Reading a designed interface on the flagellar protein FliJ, one edit at a time

The target is FliJ from Thermodesulfovibrio, a flagellar protein that belongs to the export machinery bacteria use to build their flagella. The chain used here may be one domain of it.

Target sequence: MNTKALNMILKLRQWEEELEKQKFISILSEKKKIETYINEIEKRFNQLSLSSNSLLSDELAFVYSEIQYLIEEIIKTNEILKKIDSEVELQREIYEEAFKEKKKIERLYDKIISTIKAYREILEEKMISDIFISRLRSD

The site lies on two target helices and the loop that joins them. The first helix offers a mostly polar stretch, with N39, E42, K43, N46 and S49, interrupted by the aromatic F45. The loop runs through S52, N53, S54, L55 and L56. The second helix shows a greasier face: L60, Y64, I67, I71, I74 and I75, with N78 near its far end.

The binder is a small protein of 81 residues. At the start, its helix 1 reaches the target's first helix and loop, with K6 near N39 and E42 and K16 at S52. Its helix 2 lies mainly along the target's second helix, while R55 turns to F45 and N46.

Starting binder: MDAEEKLSGIKQNLEKLREIRRALKRLAREKGKNPEERRELESLKRLYRQSIKVRVKIFRRNFGETEPEKVKEAEEILKEA

Modelled complex:
């Protein structure tokens, strides 16, 4: 495989790895937004509990409606979080595989480049030596 | 919100539930008085029990590995509820 073809494969693997990394970052950001929303719901629970120290019948209707809404919302949001957690684990595996594939090609590319560089250095040393010897013989 | 704030909120819900239970005991001694208030308090009691159950379940999920002592406190709250 020539170095031009290998470099093109490396660029493809680098692009694929970056794509999967960005997908992983995106789903983590979505998870954080959902966690923030759950915290907001819990803050509303706390505010409701602190502000209602006595139970009057007209206040009961408001408190009942609000608590029922918050319970339904936190259950629904928590189920969404469970699904997102599963998606995070799946995307982590996909990203890790893309990272491993990139690293395989990087190591191969580095090895081939190092071999070519070492061979060029040998040739250059020989060429310099031949020029030096040639100059000595012409004198 | 950190684990201490969330646990404090669950404790506040338990205190409200205790309040509701005391009010229901008082109404039971007043036999036949304020039947509408009794029904409303029974409904609210169920909601606070459900709220505590849900919040403890979420707390255990989020802090089970990092805050085992606080999770133990939350489980004790759920047992009372």
């Amino acid at each position: 495989m020539n170095t031009k073809a290998l470099n093109m494969i490396l660029k493809l693997r680098q692009w694929e790895e970056e794509l999967e990394k960005q997908k992983f970052i995106s789903i983590l950001s979505e998870k954080k937004k959902i966690e923030t929303y759950i915290n907001e719901i819990e803050k509303r629970f706390n505010q409701l509990s602190l502000s209602s120290n006595s139970l009057l019948s007209d206040e009961l209707a408001f408190v009942y409606s609000e608590i029922q809404y918050l319970i339904e919302e936190i259950i629904k949001t928590n189920e969404i979080l469970k699904k997102i957690d599963s998606e995070v684990e799946l995307q982590r595996e996909i990203y890790e595989e893309a990272f491993k594939e990139k690293k395989k090609i990087e190591r191969l590319y580095d090895k081939i480049i190092s071999t070519i560089k070492a061979y060029r250095e040998i040739l250059e040393e020989k060429m310099i030596s031949d020029i030096f010897i040639s100059r000595l013989r012409s004198d | 919100m950190d684990a201490e704030e969330k646990l404090s909120g669950i404790k506040q819900n338990l205190e409200k539930l205790r309040e509701i239970r005391r009010a229901l005991k008082r109404l039971a001694r007043e036999k036949g008085k304020n039947p509408e208030e009794r029904r409303e308090l029974e409904s609210l009691k169920r909601l606070y029990r459900q709220s505590i159950k849900v919040r403890v379940k979420i707390f255990r999920r989020n802090f089970g590995e990092t805050e085992p002592e606080k999770v133990k406190e939350a489980e004790e709250i759920l047992k009372e509820a």

Every structure and every effect on binding described here comes from a computer model, not from a laboratory measurement. Each mutant is compared with the best design so far.

What happens when two positions on binder helix 2 change together, R55Q and I58R?

Prediction: the mutant is superior by the score and becomes the best design so far. R55 lies against the target's F45 and hydrogen-bonds to N46; Q55 only grazes that area. I58 sits on the target's I74 and N78, whereas R58 covers I38 and N78 and forms a salt bridge with E42. Pairing a positive side chain with an acidic one is a plausible reason for the gain, though the two edits are not separated.

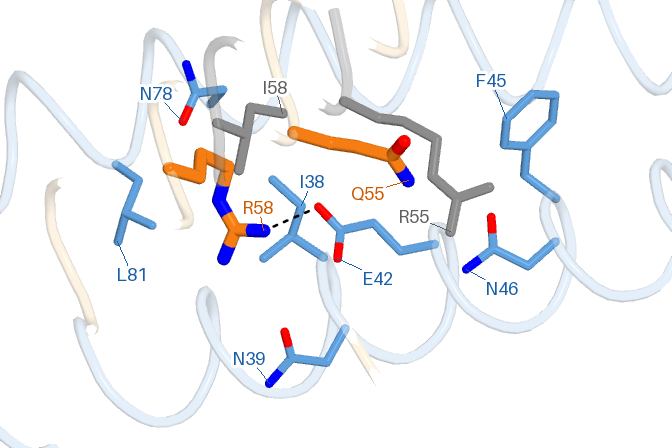
Close-up of R55Q and I58R with the target's I38, N39, E42, F45, N46, N78 and L81; the old side chains are gray, the new ones orange and the target's residues blue. Here and below, any dashes link polar atoms that lie close in one sampled model; only those that persist from model to model count as bonds in the text.

What does S51A do, in the middle of binder helix 2?

Prediction: it is superior by the score, and A51 is carried forward. Both S51 and A51 lie against the target's F45 and I71, so the direct contacts hardly differ. The likely benefit is polarity: alanine has no hydroxyl to place beside two greasy residues. Nearby, the binder's V54 also picks up the target's I74, while E37 lets go of L56.

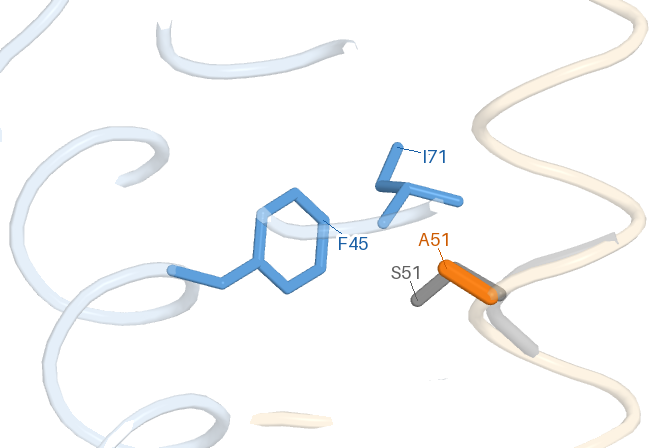
Close-up of S51A with the target's F45 and I71.

Position 55 now holds glutamine. How does Q55K fare?

Prediction: this mutant is inferior by the score, so Q55 stays. Q55 hydrogen-bonds to the target's E42 and N46. K55 keeps the bond to N46 and still rests on E42, but no longer hydrogen-bonds to it. The lost bond may explain the drop, and the model shows no salt bridge in its place. Elsewhere, the binder's N13 loses its bond to S49.

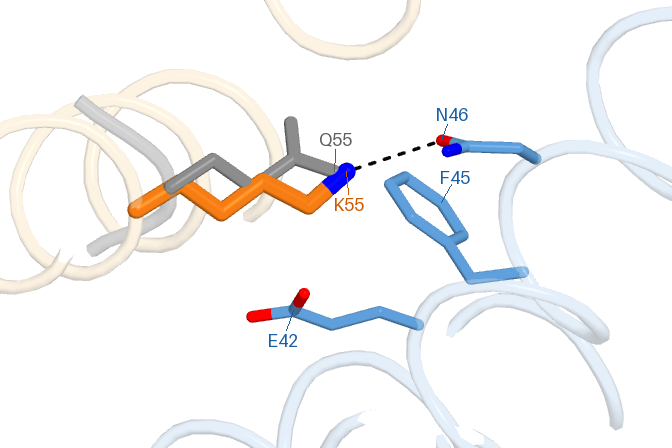
Close-up of Q55K with the target's E42, F45 and N46.

Next come K16Y on binder helix 1, facing the target's loop, and I52V on helix 2. What do they do as a pair?

Prediction: the pair is inferior by the score and is not kept. K16 hydrogen-bonds to the backbone of the target's S52. Y16 gives that up and lies against L55 instead. Position 52 has no lasting contact with the target before or after. Losing the bond at the loop may count against the mutant, but I52V could also contribute from within the binder.

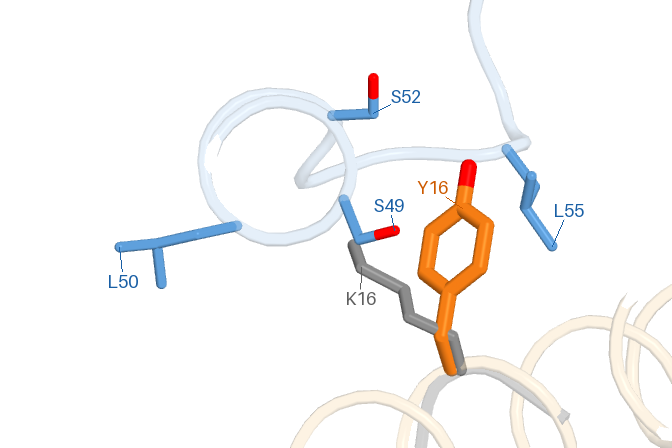
Close-up of K16Y with the target's S49, L50, S52 and L55.

Can K6H on helix 1 and Y48W on helix 2 improve the interface together?

Prediction: the double mutant is inferior by the score, and both edits are dropped. K6 has a salt bridge with the target's E42 and a hydrogen bond to N39; H6 keeps only a hydrogen bond to E42. Y48 touches F45 and S49. W48 holds on to S49 and gains I67 but leaves F45. Losing that aromatic neighbor may hurt, though the two edits cannot be told apart.

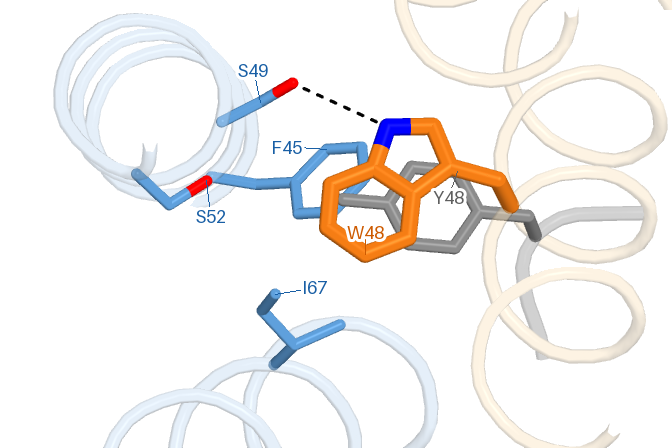
Close-up of Y48W with the target's F45, S49, S52 and I67.

K16Y returns, this time with L44W and V54I on helix 2. What does the trio do?

Prediction: the trio is superior by the score, and all three edits join the best design so far. Y16 now hydrogen-bonds to the backbone of the target's S49 and S52 and covers S54, L55 and L60. L44 lies on L55 and Y64, while W44 spans Y64, I67 and Q68. I54 keeps I74 and N78 and adds I75. Larger side chains covering more greasy surface is a reasonable explanation, but the credit is shared. The gain comes even though K6 loses its contacts with N39 and E42.

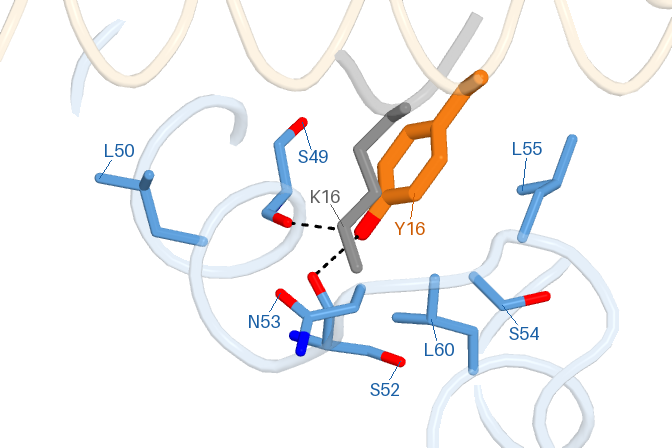
Close-up of K16Y with the target's S49, L50, S52, N53, S54, L55 and L60.

On binder helix 2, Q50 faces the target's second helix. What does Q50H do?

Prediction: it is inferior by the score, and Q50 remains. Both Q50 and H50 lie against the target's I75, and the mutant even regains the salt bridge between the binder's K6 and the target's E42. The contacts do not explain the result.

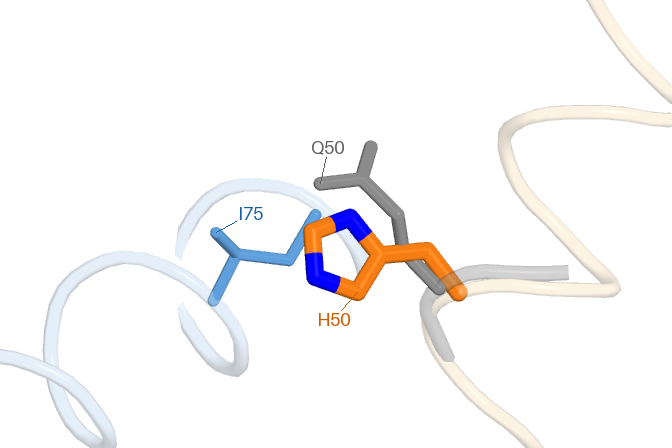
Close-up of Q50H with the target's I75.

What if two acidic residues on helix 1 are replaced at once, E5R and E19M?

Prediction: the mutant is far inferior by the score and goes no further. E5 only brushes the target's L50, and R5 has no lasting contact. E19 has more to lose: it hydrogen-bonds to S54 and to the backbone of L55, and rests on both residues. M19 merely skims N53. Methionine's side chain cannot replace those hydrogen bonds, which is a likely part of the fall, though E5R is also present.

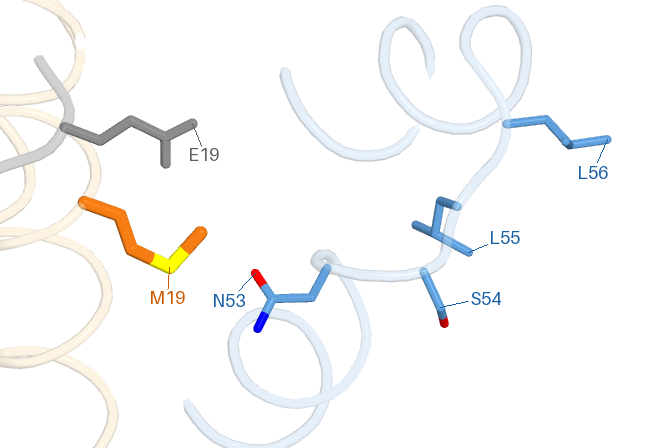
Close-up of E19M with the target's N53, S54, L55 and L56.

How do three conservative-looking edits, N13D, E19Q and W44F, work together?

Prediction: this mutant is inferior by the score, and none of the three is kept. D13 stays on the target's F45, keeps its hydrogen bond to S49 and gains one to N46. Q19 loses E19's bonds at S54 and L55. F44 still covers Y64 and I67 but not Q68, and the binder's Y16 loses its bonds to the backbone of S49 and S52. The weaker hold on the loop is a plausible cause, but no single edit can be blamed.

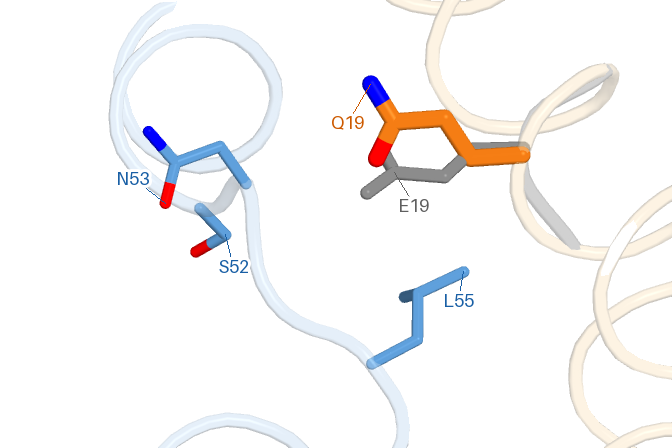
Close-up of E19Q with the target's S52, N53 and L55, the old binder laid onto the new pose.

What is the effect of E5R and N13M on helix 1 with A51V on helix 2?

Prediction: the score is about the same, so the best design so far stands. The backbone of R5 hydrogen-bonds to the target's N46, and its side chain lies near L50. M13 keeps F45 but loses N13's bond to S49. V51 holds F45 and I71 and adds I74. Meanwhile, the binder's Q55 loses F45 and N46. Gains and losses may simply offset each other.

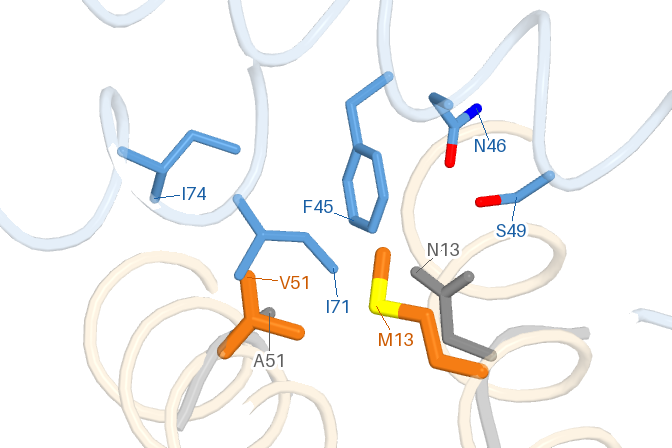
Close-up of N13M and A51V with the target's F45, N46, S49, I71 and I74.

A51V appears again, now with E5K and I54L. Does the new company matter?

Prediction: the mutant is far inferior by the score and is set aside. The model does not settle on a trustworthy placement, so there are no new contacts to interpret. Before the edits, A51 touches the target's F45 and I71, and I54 touches I74, I75 and N78. A51V was level in the previous mutant, which makes it a less obvious culprit, but the cause remains open.

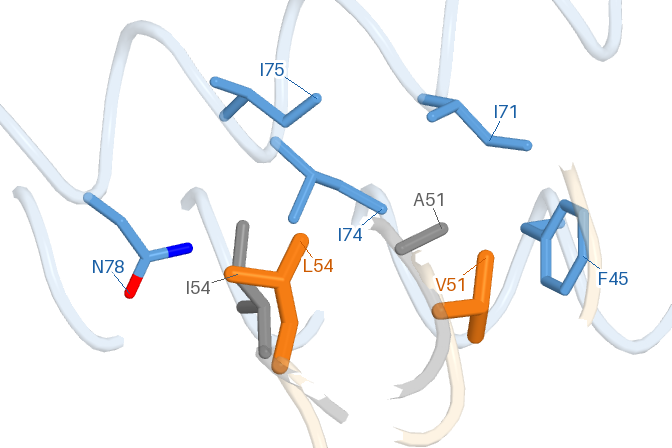
Close-up of A51V and I54L with the target's F45, I71, I74, I75 and N78.

What do G9F and Q12N on helix 1 do alongside W44V on helix 2?

Prediction: the mutant is far inferior by the score, and the best design so far is unchanged. F9 gains a firmer contact with the target's N46. N12 trades a hydrogen bond to the backbone of N53 for contact with L50. V44 keeps Y64 but loses I67 and Q68. Valine is much smaller than tryptophan, so lost coverage probably contributes, with the other two edits as possible partners.

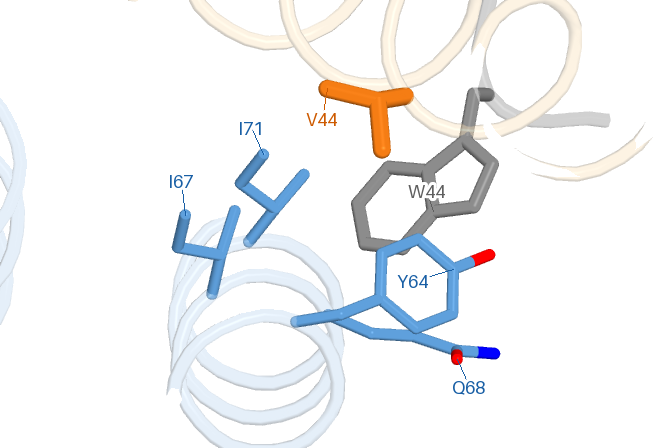
Close-up of W44V with the target's Y64, I67, Q68 and I71.

What does position 44 do on its own, as W44Y?

Prediction: this single edit is far inferior by the score, so W44 stays. W44 lies across the target's Y64, I67 and Q68; Y44 reaches only Y64. Tyrosine is aromatic too, but smaller and more polar, and the lost coverage of I67 and Q68 is the likely reason. The binder's Y48 moves onto I67, and E19 loses L55.

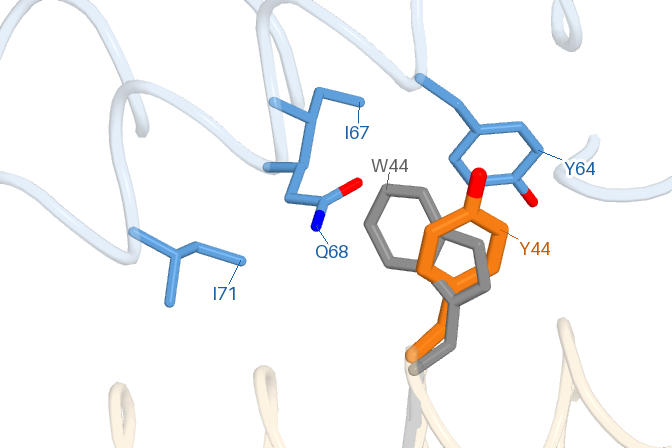
Close-up of W44Y with the target's Y64, I67, Q68 and I71.

How does the interface respond when two aromatic residues on helix 2 become valine, W44V and Y48V?

Prediction: the double mutant is far inferior by the score and is rejected. V44 again keeps only Y64. Y48 touches the target's F45, L55 and I71, whereas V48 just reaches I71. The whole binder also shifts on the target. Losing two broad side chains probably leaves too little greasy surface covered, though their shares cannot be divided.

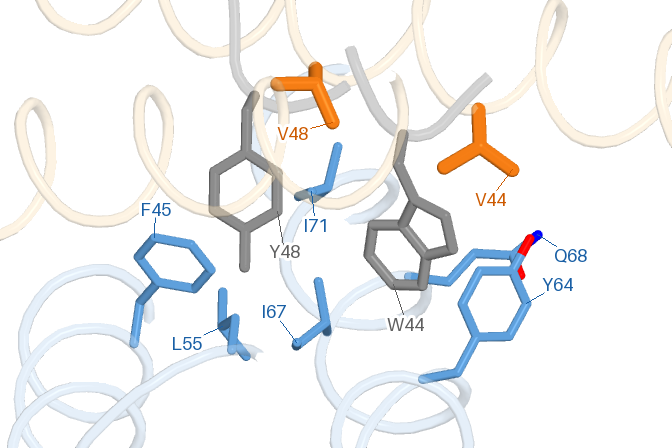
Close-up of W44V and Y48V with the target's F45, L55, Y64, I67, Q68 and I71.

What does Y16F reveal by removing only a hydroxyl?

Prediction: it is inferior by the score, and Y16 is retained. Y16 hydrogen-bonds to the backbone of the target's S49 and S52 and covers S54, L55 and L60. F16 only glances off S52. Since the hydroxyl is the sole chemical difference, its hydrogen bonding probably helps hold the ring in place. The binder's E19 also loses S54, while K6 regains N39 and E42 without making up the difference.

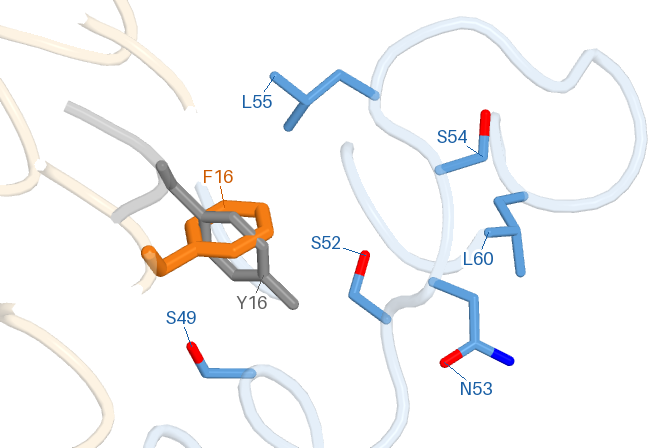
Close-up of Y16F with the target's S49, S52, N53, S54, L55 and L60.

What do I10Y on helix 1 and Q50L on helix 2 do together?

Prediction: the pair is far inferior by the score and is not adopted. I10 only skirts the target's N46, and Q50 lies against I75. For the mutant, the model gives no reliable placement, so the contacts cannot explain the result or assign it to either edit.

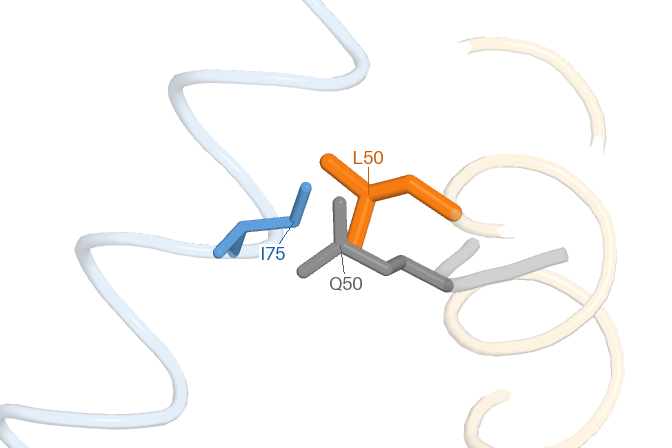
Close-up of Q50L with the target's I75, the variant laid onto the earlier design's pose.

The best design overall carries K16Y, L44W, S51A, V54I, R55Q and I58R, and is far superior to the starting binder by the score.

Final binder: MDAEEKLSGIKQNLEYLREIRRALKRLAREKGKNPEERRELESWKRLYRQAIKIQVKRFRRNFGETEPEKVKEAEEILKEA

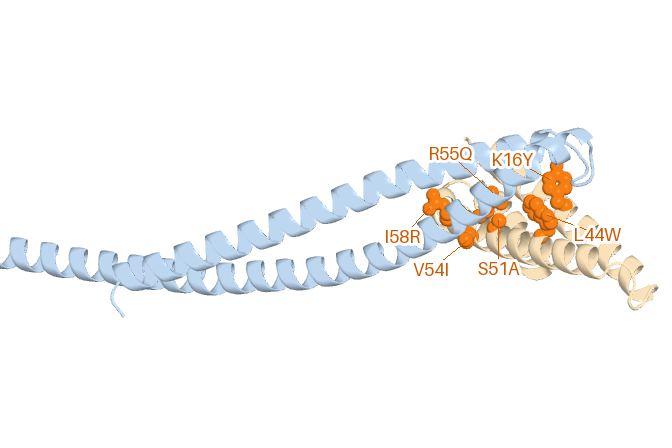
The whole final complex, with the target pale blue, the binder pale orange and the side chains that differ from the start shown as orange spheres.

What does this target want from a binder? On its second helix, the predictions favor broad, greasy coverage. Position 44 is the clearest case: tryptophan spans Y64, I67 and Q68, and every smaller replacement tried there scores lower, with tyrosine doing so alone. Tyrosine at 48 and isoleucine at 54 fit the same pattern, but their replacements were tested only in company. Position 51 favors a small nonpolar residue over serine, and valine may be tolerated.

At the loop, the predictions favor side chains that combine contact with hydrogen bonding. Tyrosine at 16 does both in the final design, and its hydroxyl matters, although the same residue did not help in an earlier setting. Glutamate at 19 appears useful beside S54 and L55, with the caution that both replacements came with other edits.

Along the polar first helix, arginine at 58 suits the acidic E35 and E42, and glutamine at 55 is favored over lysine near E42 and N46. Position 50 is best left as glutamine, for reasons the contacts do not show. The predictions advise against shrinking the aromatic at 44, removing the hydroxyl at 16, or assuming that an extra contact elsewhere will repay either loss.